# Side-chain substitutions in a minibinder against a Rhizobium nucleotidyltransferase domain-containing protein

Our target is a nucleotidyltransferase domain-containing protein from Rhizobium, possibly just one domain of it: MSGLVAKELQRFADQILMAFLFGSMVDGNERPDSDVDLMIVGTLDVFALGESVERLQSTLGRQIDLNLHTPDEWRSLVTDRVIGKIMNGNRIMIALRGNDG

Our starting binder is a 72-residue miniprotein: MSRRRRRKIRKLLKKIKSKEVAREILKYIYKRYGLPFPPKYRSLSQYLYALYKFLRKDYKAVKKVIRRILRR

Folding the sequences together gives this model.
Amino acid sequence: MSGLVAKELQRFADQILMAFLFGSMVDGNERPDSDVDLMIVGTLDVFALGESVERLQSTLGRQIDLNLHTPDEWRSLVTDRVIGKIMNGNRIMIALRGNDG
Amino acid sequence: MSRRRRRKIRKLLKKIKSKEVAREILKYIYKRYGLPFPPKYRSLSQYLYALYKFLRKDYKAVKKVIRRILRR
């Protein structure tokens, strides 16, 4: 799963600060039809990203619950309780070539 | 979707500058579809993605709501 996400998102690598999978699928509570929780922090064009998400949903056979934030928005959210729980939980980082940070 | 429609959607979304305005727009859209309340998203980007999805489904109606709210 993470490899397919990385492949689709690679074209946006210069615009993505970080991306990861989280939630029930990563925590071992997933159902066969569970949505895929995907966090993306970046400056991406929402329309271009939406097309990529649609392709991923078709490839994975599952719906993606996209959590999109800009880096500026993310900086304001690091003290948010829900974001804090996500960041303290299990996550599968999406490795993008050229964005090794 | 055509290249022209994509460009129009992008231009509309760029006009929405705050999550408070975006949420107001989304509330009107939910009411139009008979839905009670939209999710309370944490950032403008989340609202814009939600609005993008509605613009793809029903461009003319959603554009009208966006323009009405932005004129206020």
């Amino acid at each position: 799963m993470s490899g397919l996400v990385a492949k689709e998102l690679q074209r946006f690598a210069d615009q993505i600060l970080m991306a990861f999978l989280f939630g029930s699928m990563v925590d071992g509570n997933e159902r066969p039809d569970s949505d895929v929780d995907l966090m993306i922090v970046g400056t991406l064009d929402v329309f271009a990203l939406g097309e990529s998400v649609e392709r991923l949903q078709s490839t994975l056979g599952r719906q993606i619950d996209l959590n999109l934030h800009t880096p500026d928005e993310w900086r304001s959210l690091v003290t948010d309780r829900v974001i804090g729980k996500i960041m303290n939980g299990n996550r599968i980082m999406i490795a993008l070539r050229g964005n090794d940070g | 979707m055509s290249r022209r429609r994509r460009r129009k959607i992008r231009k509309l979304l760029k006009k929405i500058k705050s999550k408070e305005v975006a949420r107001e727009i989304l509330k009107y859209i939910y009411k139009r579809y008979g839905l009670p309340f939209p999710p309370k998203y944490r950032s403008l980007s989340q609202y814009l993605y939600a609005l993008y999805k509605f613009l793809r489904k029903d461009y003319k109606a959603v554009k009208k709501v966006i323009r009405r709210i932005l004129r206020r």

All the structures and binding effects we will see are computed estimates, and it would take experiments to confirm them.

1. We begin with Tyr28→Ala in the binder's second helix, where the tyrosine has no lasting contact with the target. According to the prediction, this mutant binds about as well as the starting design, which remains the running best. Alanine makes no contact either, so the ring appears to contribute little here.

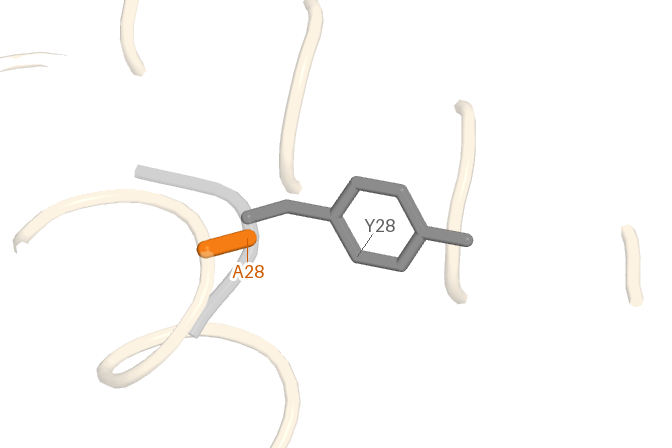
Tyr28→Ala, with no target residue near enough to draw; in these close-ups the old side chain is gray, the new one orange and the target blue. Only one of the repeated predictions is pictured each time, with dashes for its possible hydrogen bonds; the text goes by what most predictions agree on, which may be fewer bonds.

2. Next is Tyr49→Ile, in the binder's third helix. The tyrosine rests against the target's Val46 and Leu66. The change seems to hurt predicted binding badly, and we keep tyrosine. The mutant cannot be placed reliably on the target, so we have no new contacts to read. Isoleucine is hydrophobic, but it is shorter and branches near the backbone, and it may be unable to fill the ring's space.

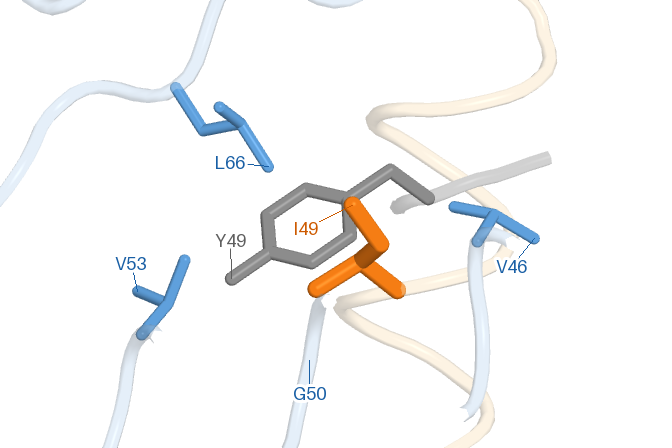
Tyr49→Ile, with the target's Val46, Gly50, Val53 and Leu66.

3. At the same position, Tyr49→Glu replaces the ring lying against the target's Val46 and Leu66 with a carboxylate. Given glutamate, the binder is expected to bind far worse, so tyrosine stays. Again no trustworthy arrangement of the complex emerges. Burying a charge among hydrophobic side chains means stripping away its water with little in return, a plausible cost here.

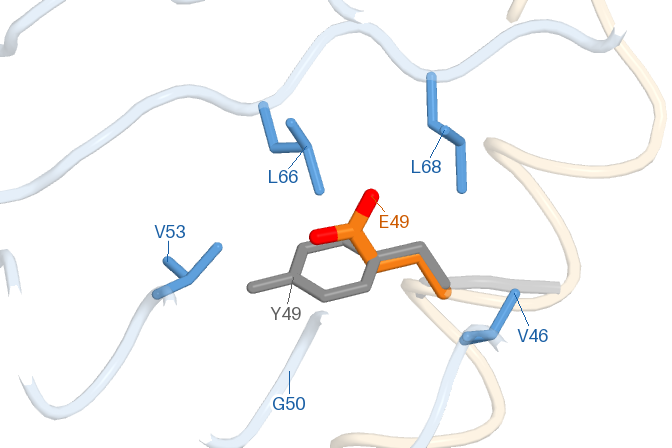
Tyr49→Glu, laid onto the earlier design's pose, with the target's Val46, Gly50, Val53, Leu66 and Leu68.

4. Now take Arg10→Tyr in the binder's first helix, where the arginine only grazes the target's Asp45. The mutant's modelled grip is looser than before, and we leave it behind. Tyrosine does reach the target's Phe47, but the binder's Ser43 no longer nestles against the target's His69. Perhaps a ring is a poorer neighbor for the aspartate than a flexible, positive side chain.

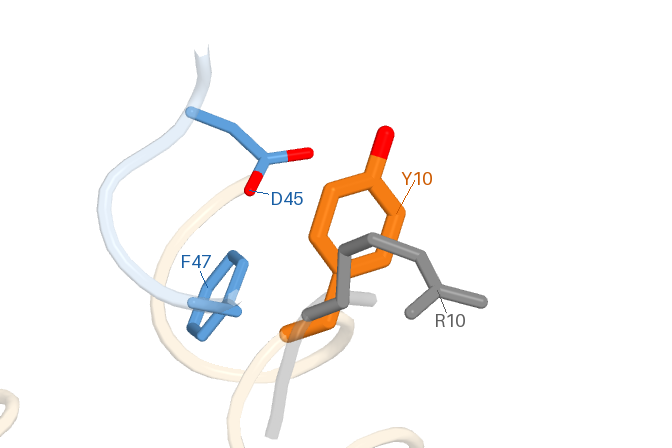
Arg10→Tyr, with the target's Asp45 and Phe47.

5. One helical turn away we have Arg6→Phe. This arginine lies against the target's Phe47 and forms a salt bridge with its Glu51. In predicted binding, the advantage goes to the running best. Phenylalanine touches both target residues but cannot pair with a charge, and the binder's Tyr52 loses the target's Val46. Arginine probably suits this spot because it offers a nonpolar stem to the ring and a positive tip to the glutamate.

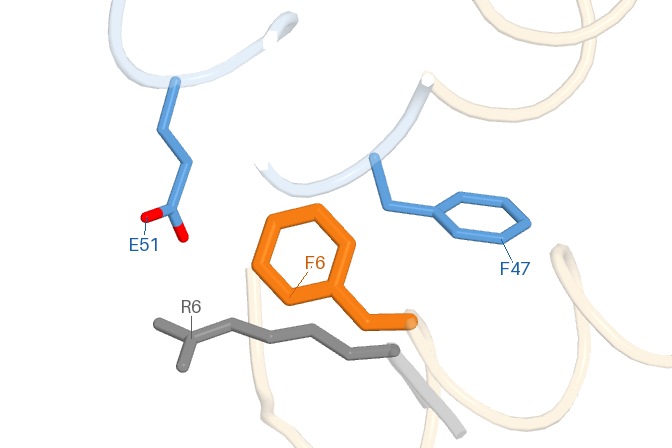
Arg6→Phe, with the target's Phe47 and Glu51.

6. Leu44→Ile sits at the start of the binder's third helix, where the leucine's backbone makes a hydrogen bond to the target's Glu73. The prediction has this mutant binding worse than the running best, so leucine stays. The hydrogen bond survives, but the neighboring Ser43 loses its snug fit against the target's His69. Branching near the backbone may disturb the local geometry, even though the side chain itself does not touch the target.

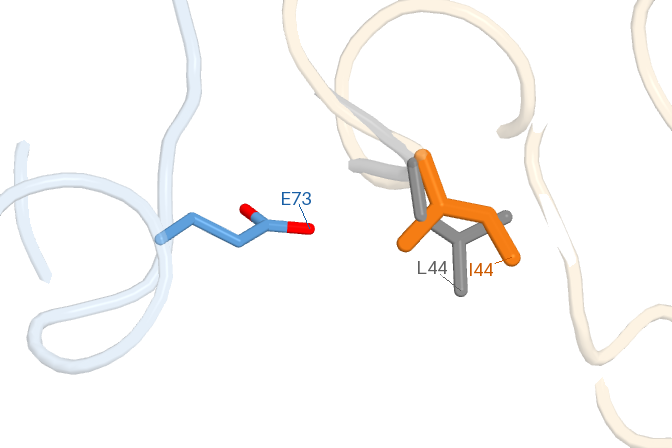
Leu44→Ile, with the target's Glu73.

7. We return to the binder's arginine that brushes the target's Asp45, with Arg10→Gln. The change seems to do essentially nothing to computed binding, and the running best stands. Glutamine hydrogen-bonds to Asp45 and leans on the target's Phe47, while the binder's Arg6 loses its salt bridge to the target's Glu51. The gains and the loss may simply cancel.

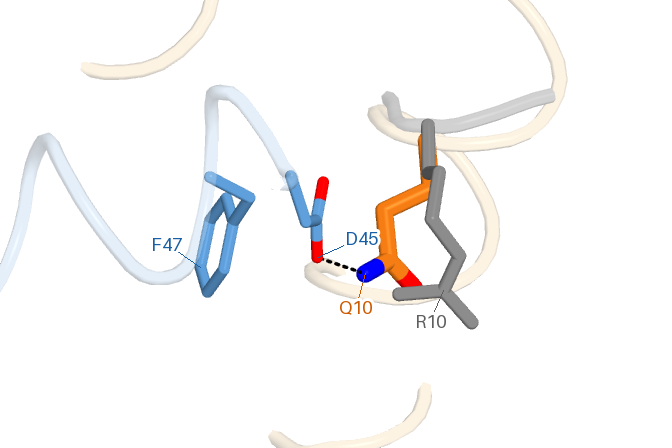
Arg10→Gln, with the target's Asp45 and Phe47.

8. Lys15→Ala shortens a side chain in the binder's first helix that does not engage the target. With alanine here, the binder is predicted to bind better, and this mutant becomes the running best. Alanine does not reach the target either, but the binder's Tyr52 gains a hydrogen bond to the backbone of the target's Glu51. Since alanine favors helices, the effect may come through the binder's own fold, though the contacts cannot establish that.

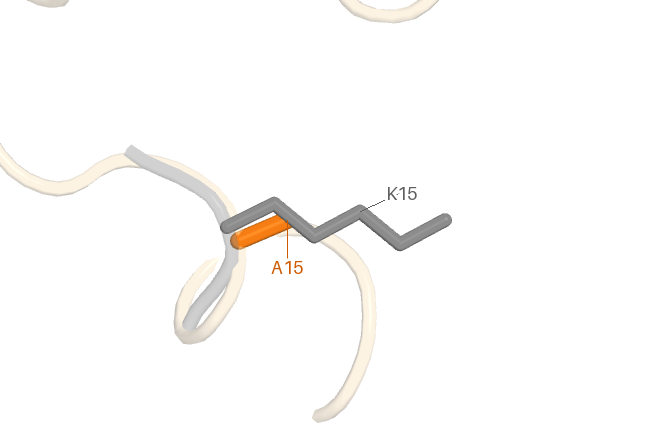
Lys15→Ala, with no target residue close enough to draw.

9. With Ala15 in place, we come to Arg56→Leu in the binder's third helix. Here the arginine touches the target's Phe47 and forms salt bridges with its Glu51 and Glu54. The mutant's predicted hold is weaker than before, so we retain arginine. Leucine has no sustained contact with the target, and the hydrogen bond from the binder's Tyr52 disappears too. These acidic residues apparently call for both reach and positive charge.

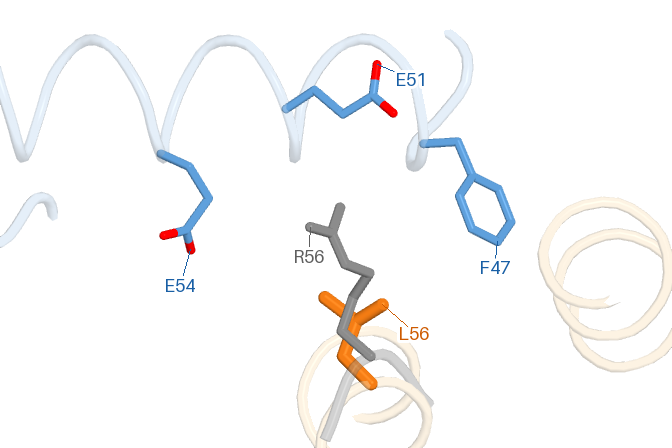
Arg56→Leu, with the target's Phe47, Glu51 and Glu54.

10. Arg42→Trp falls in the loop before the binder's third helix. The arginine lies along the target's Leu77, Val82 and Ile83 and pairs with its Asp80. On computed binding, the running best wins by a wide margin. Tryptophan keeps none of those contacts, and the binder's Ser43 loses its hydrogen bond to the backbone of the target's Leu68 and its fit against His69. New contacts from the binder's Ser43, Gln46 and Leu48 do not compensate. The site likely needs a slender chain with a charged end, which a rigid, bulky ring cannot imitate.

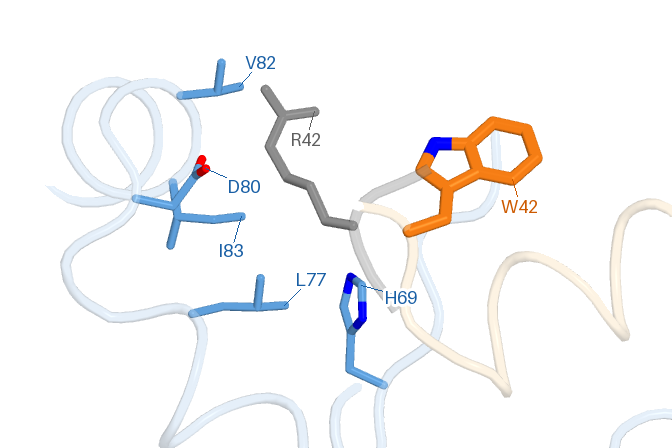
Arg42→Trp, with the target's His69, Leu77, Asp80, Val82 and Ile83.

11. Tyr49→Phe removes only the hydroxyl from the binder's ring beside the target's Val46 and Leu66. According to the prediction, this mutant binds better, and we carry Phe49 forward along with Ala15. The ring keeps its partners and now also meets the target's Leu49, Gly50 and Leu68. The binder's Gln46 gains a backbone-to-backbone hydrogen bond with that Leu68, although its Arg42 loses the target's Ile83 and its Tyr52 loses the hydrogen bond to Glu51. Without a polar tip to accommodate, the ring can presumably settle more fully into this hydrophobic patch.

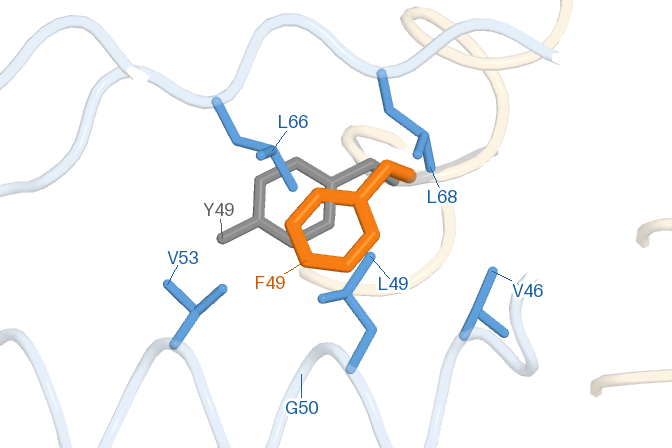
Tyr49→Phe, with the target's Val46, Leu49, Gly50, Val53, Leu66 and Leu68.

12. Phe49→Val puts a small hydrophobic side chain where the binder's ring spans the target's Val46, Leu49, Gly50, Leu66 and Leu68. The change seems to do great harm to predicted binding, and phenylalanine stays. Valine no longer reaches the target's Leu49 or Gly50. The binder's Ser43, Gln46 and Tyr52 each give up a contact as well, though Arg42 regains the target's Ile83. Together with the isoleucine mutant, this suggests that size and shape matter as well as hydrophobicity.

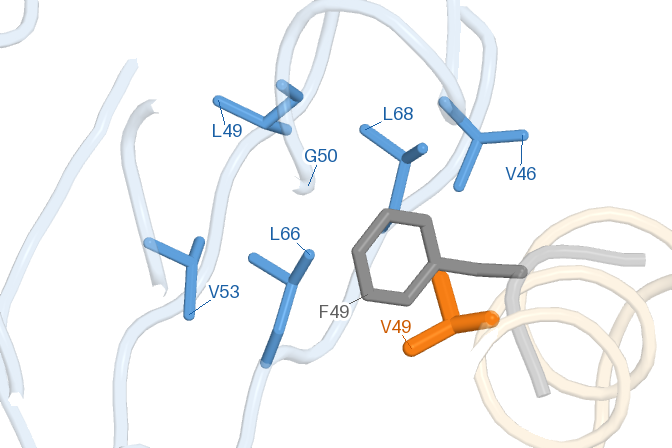
Phe49→Val, with the target's Val46, Leu49, Gly50, Val53, Leu66 and Leu68.

13. Now consider Ser43→Pro in the binder's loop. The serine hydrogen-bonds to the target's His69 and the backbone of its Leu68, and it sits close against His69 and Glu73. With proline, the binder is expected to bind far worse, so serine remains. The mutant finds no dependable position on the target. Proline has neither a hydroxyl nor a backbone NH to donate, and it constrains the chain, so it probably cannot reproduce these polar interactions.

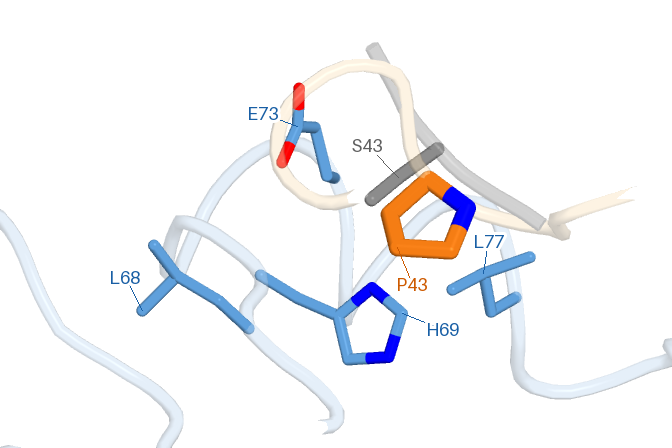
Ser43→Pro, laid onto the earlier design's pose, with the target's Leu68, His69, Glu73 and Leu77.

14. Arg6→Ile revisits the binder's arginine that touches the target's Phe47 and pairs with its Glu51. The modelled grip is much looser than before, and we keep arginine. Isoleucine holds on to Phe47 alone, and the binder's Phe49 slips away from the target's Leu49 and Leu68. As with phenylalanine at this position, hydrophobic contact appears insufficient. The salt bridge may not be the whole explanation, since the Arg10→Gln mutant loses it at no net predicted cost.

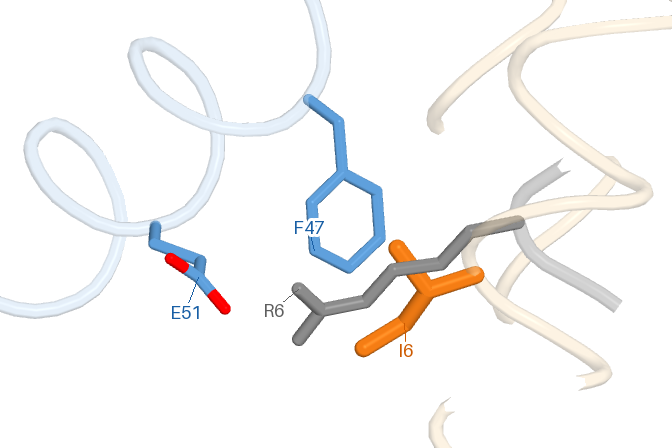
Arg6→Ile, with the target's Phe47 and Glu51.

15. Next comes Arg10→Met. In the current running best, this arginine forms a salt bridge with the target's Asp45 and rests against its Phe47. The computed comparison strongly favors the running best, which stays. Methionine touches the target's Val46 and Phe47 but leaves Asp45, and the binder's Phe49 again loses the target's Leu49 and Leu68. Arginine and glutamine can both engage the aspartate, whereas methionine and tyrosine do not in these models, so a flexible polar partner is likely what matters.

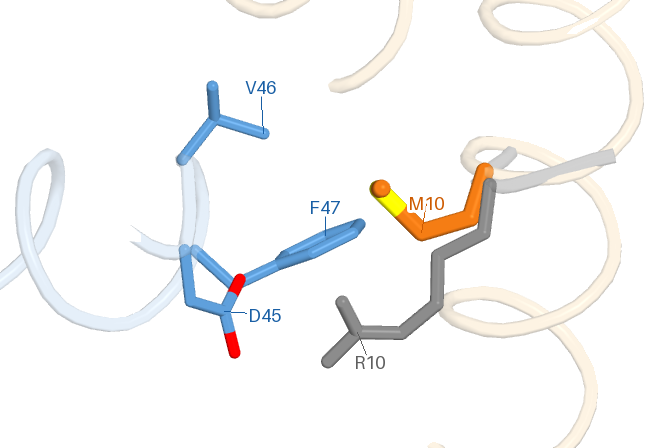
Arg10→Met, with the target's Asp45, Val46 and Phe47.

16. Ala22→Gly removes a methyl group in the binder's second helix, at a position with no persistent target contact. The prediction has this mutant binding better, and it becomes the running best, adding Gly22 to Ala15 and Phe49. Glycine is also clear of the target. Elsewhere, the binder's Arg42 recovers the target's Ile83, while its Gln46 loses the backbone hydrogen bond to the target's Leu68. Glycine usually destabilizes helices, and these contacts do not explain the gain.

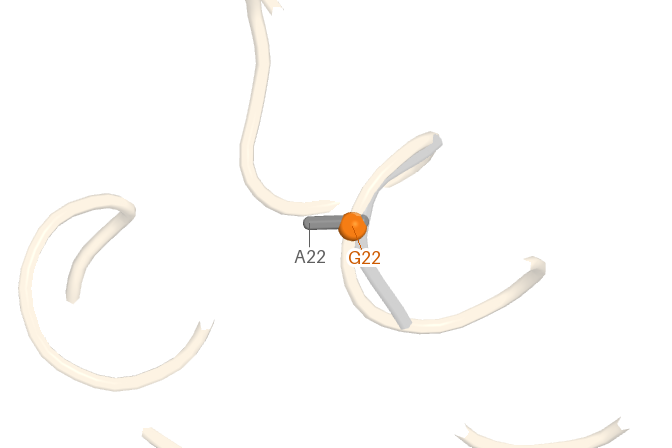
Ala22→Gly, with no target residue close enough to draw.

17. Lys60→Arg exchanges one positive side chain for another in the binder's fourth helix, where the lysine makes no regular contact with the target. The change seems to leave predicted binding about where it was, so we keep lysine. Arginine finds no partner either, and although the binder's Arg42 lets go of the target's Ile83, that appears to matter little.

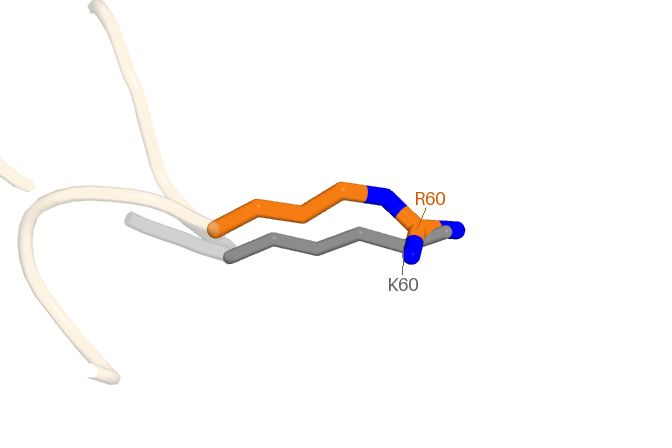
Lys60→Arg, with no target residue close enough to draw.

Our best design overall carries Lys15→Ala, Ala22→Gly and Tyr49→Phe. It is predicted to bind far better than the starting design, and its interface is modelled with confidence.

Here is its sequence: MSRRRRRKIRKLLKAIKSKEVGREILKYIYKRYGLPFPPKYRSLSQYLFALYKFLRKDYKAVKKVIRRILRR

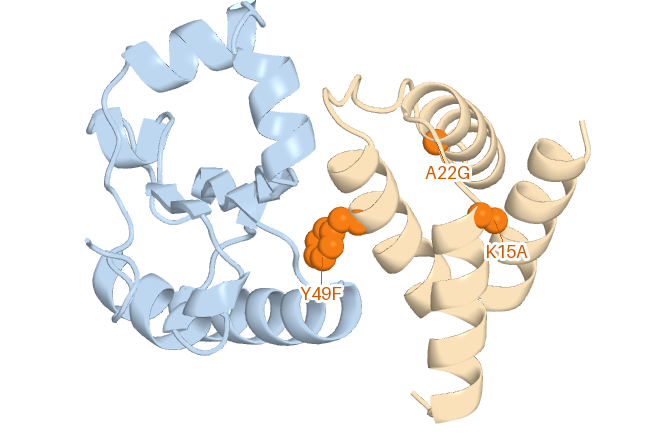
The whole final complex, with the target pale blue, the binder pale orange and the side chains that differ from the start as orange spheres.

So what does this target want from a binder? The predictions favor an aromatic ring without a polar tip at binder position 49, filling the patch formed by the target's Val46, Leu49, Gly50, Leu66 and Leu68. Nearby, the binder's Tyr52 covers the target's Val46, Phe47 and Gly50, and its Met1 and Ile9 also meet Phe47, though these residues go untested.

Around that patch, the predictions favor long, positive side chains. The binder's Arg6 pairs with the target's Glu51, Arg10 with Asp45, Arg56 with Glu54, and Arg42 with Asp80. The arginines at 6 and 10 also lie against the target's Phe47, and Arg42 runs along its Leu77, Val82 and Ile83. Glutamine is tolerated at position 10, at least in the starting design.

The predictions also favor preserving the binder's stretch from Ser43 to Gln46, which hydrogen-bonds to the target's Asn67, Leu68, His69 and Glu73. They argue against proline at binder position 43, isoleucine at 44, a negative charge or a short branched side chain at 49, and hydrophobic or aromatic replacements for the interface arginines. Away from the interface they favor Ala15 and Gly22, for reasons the contacts leave open.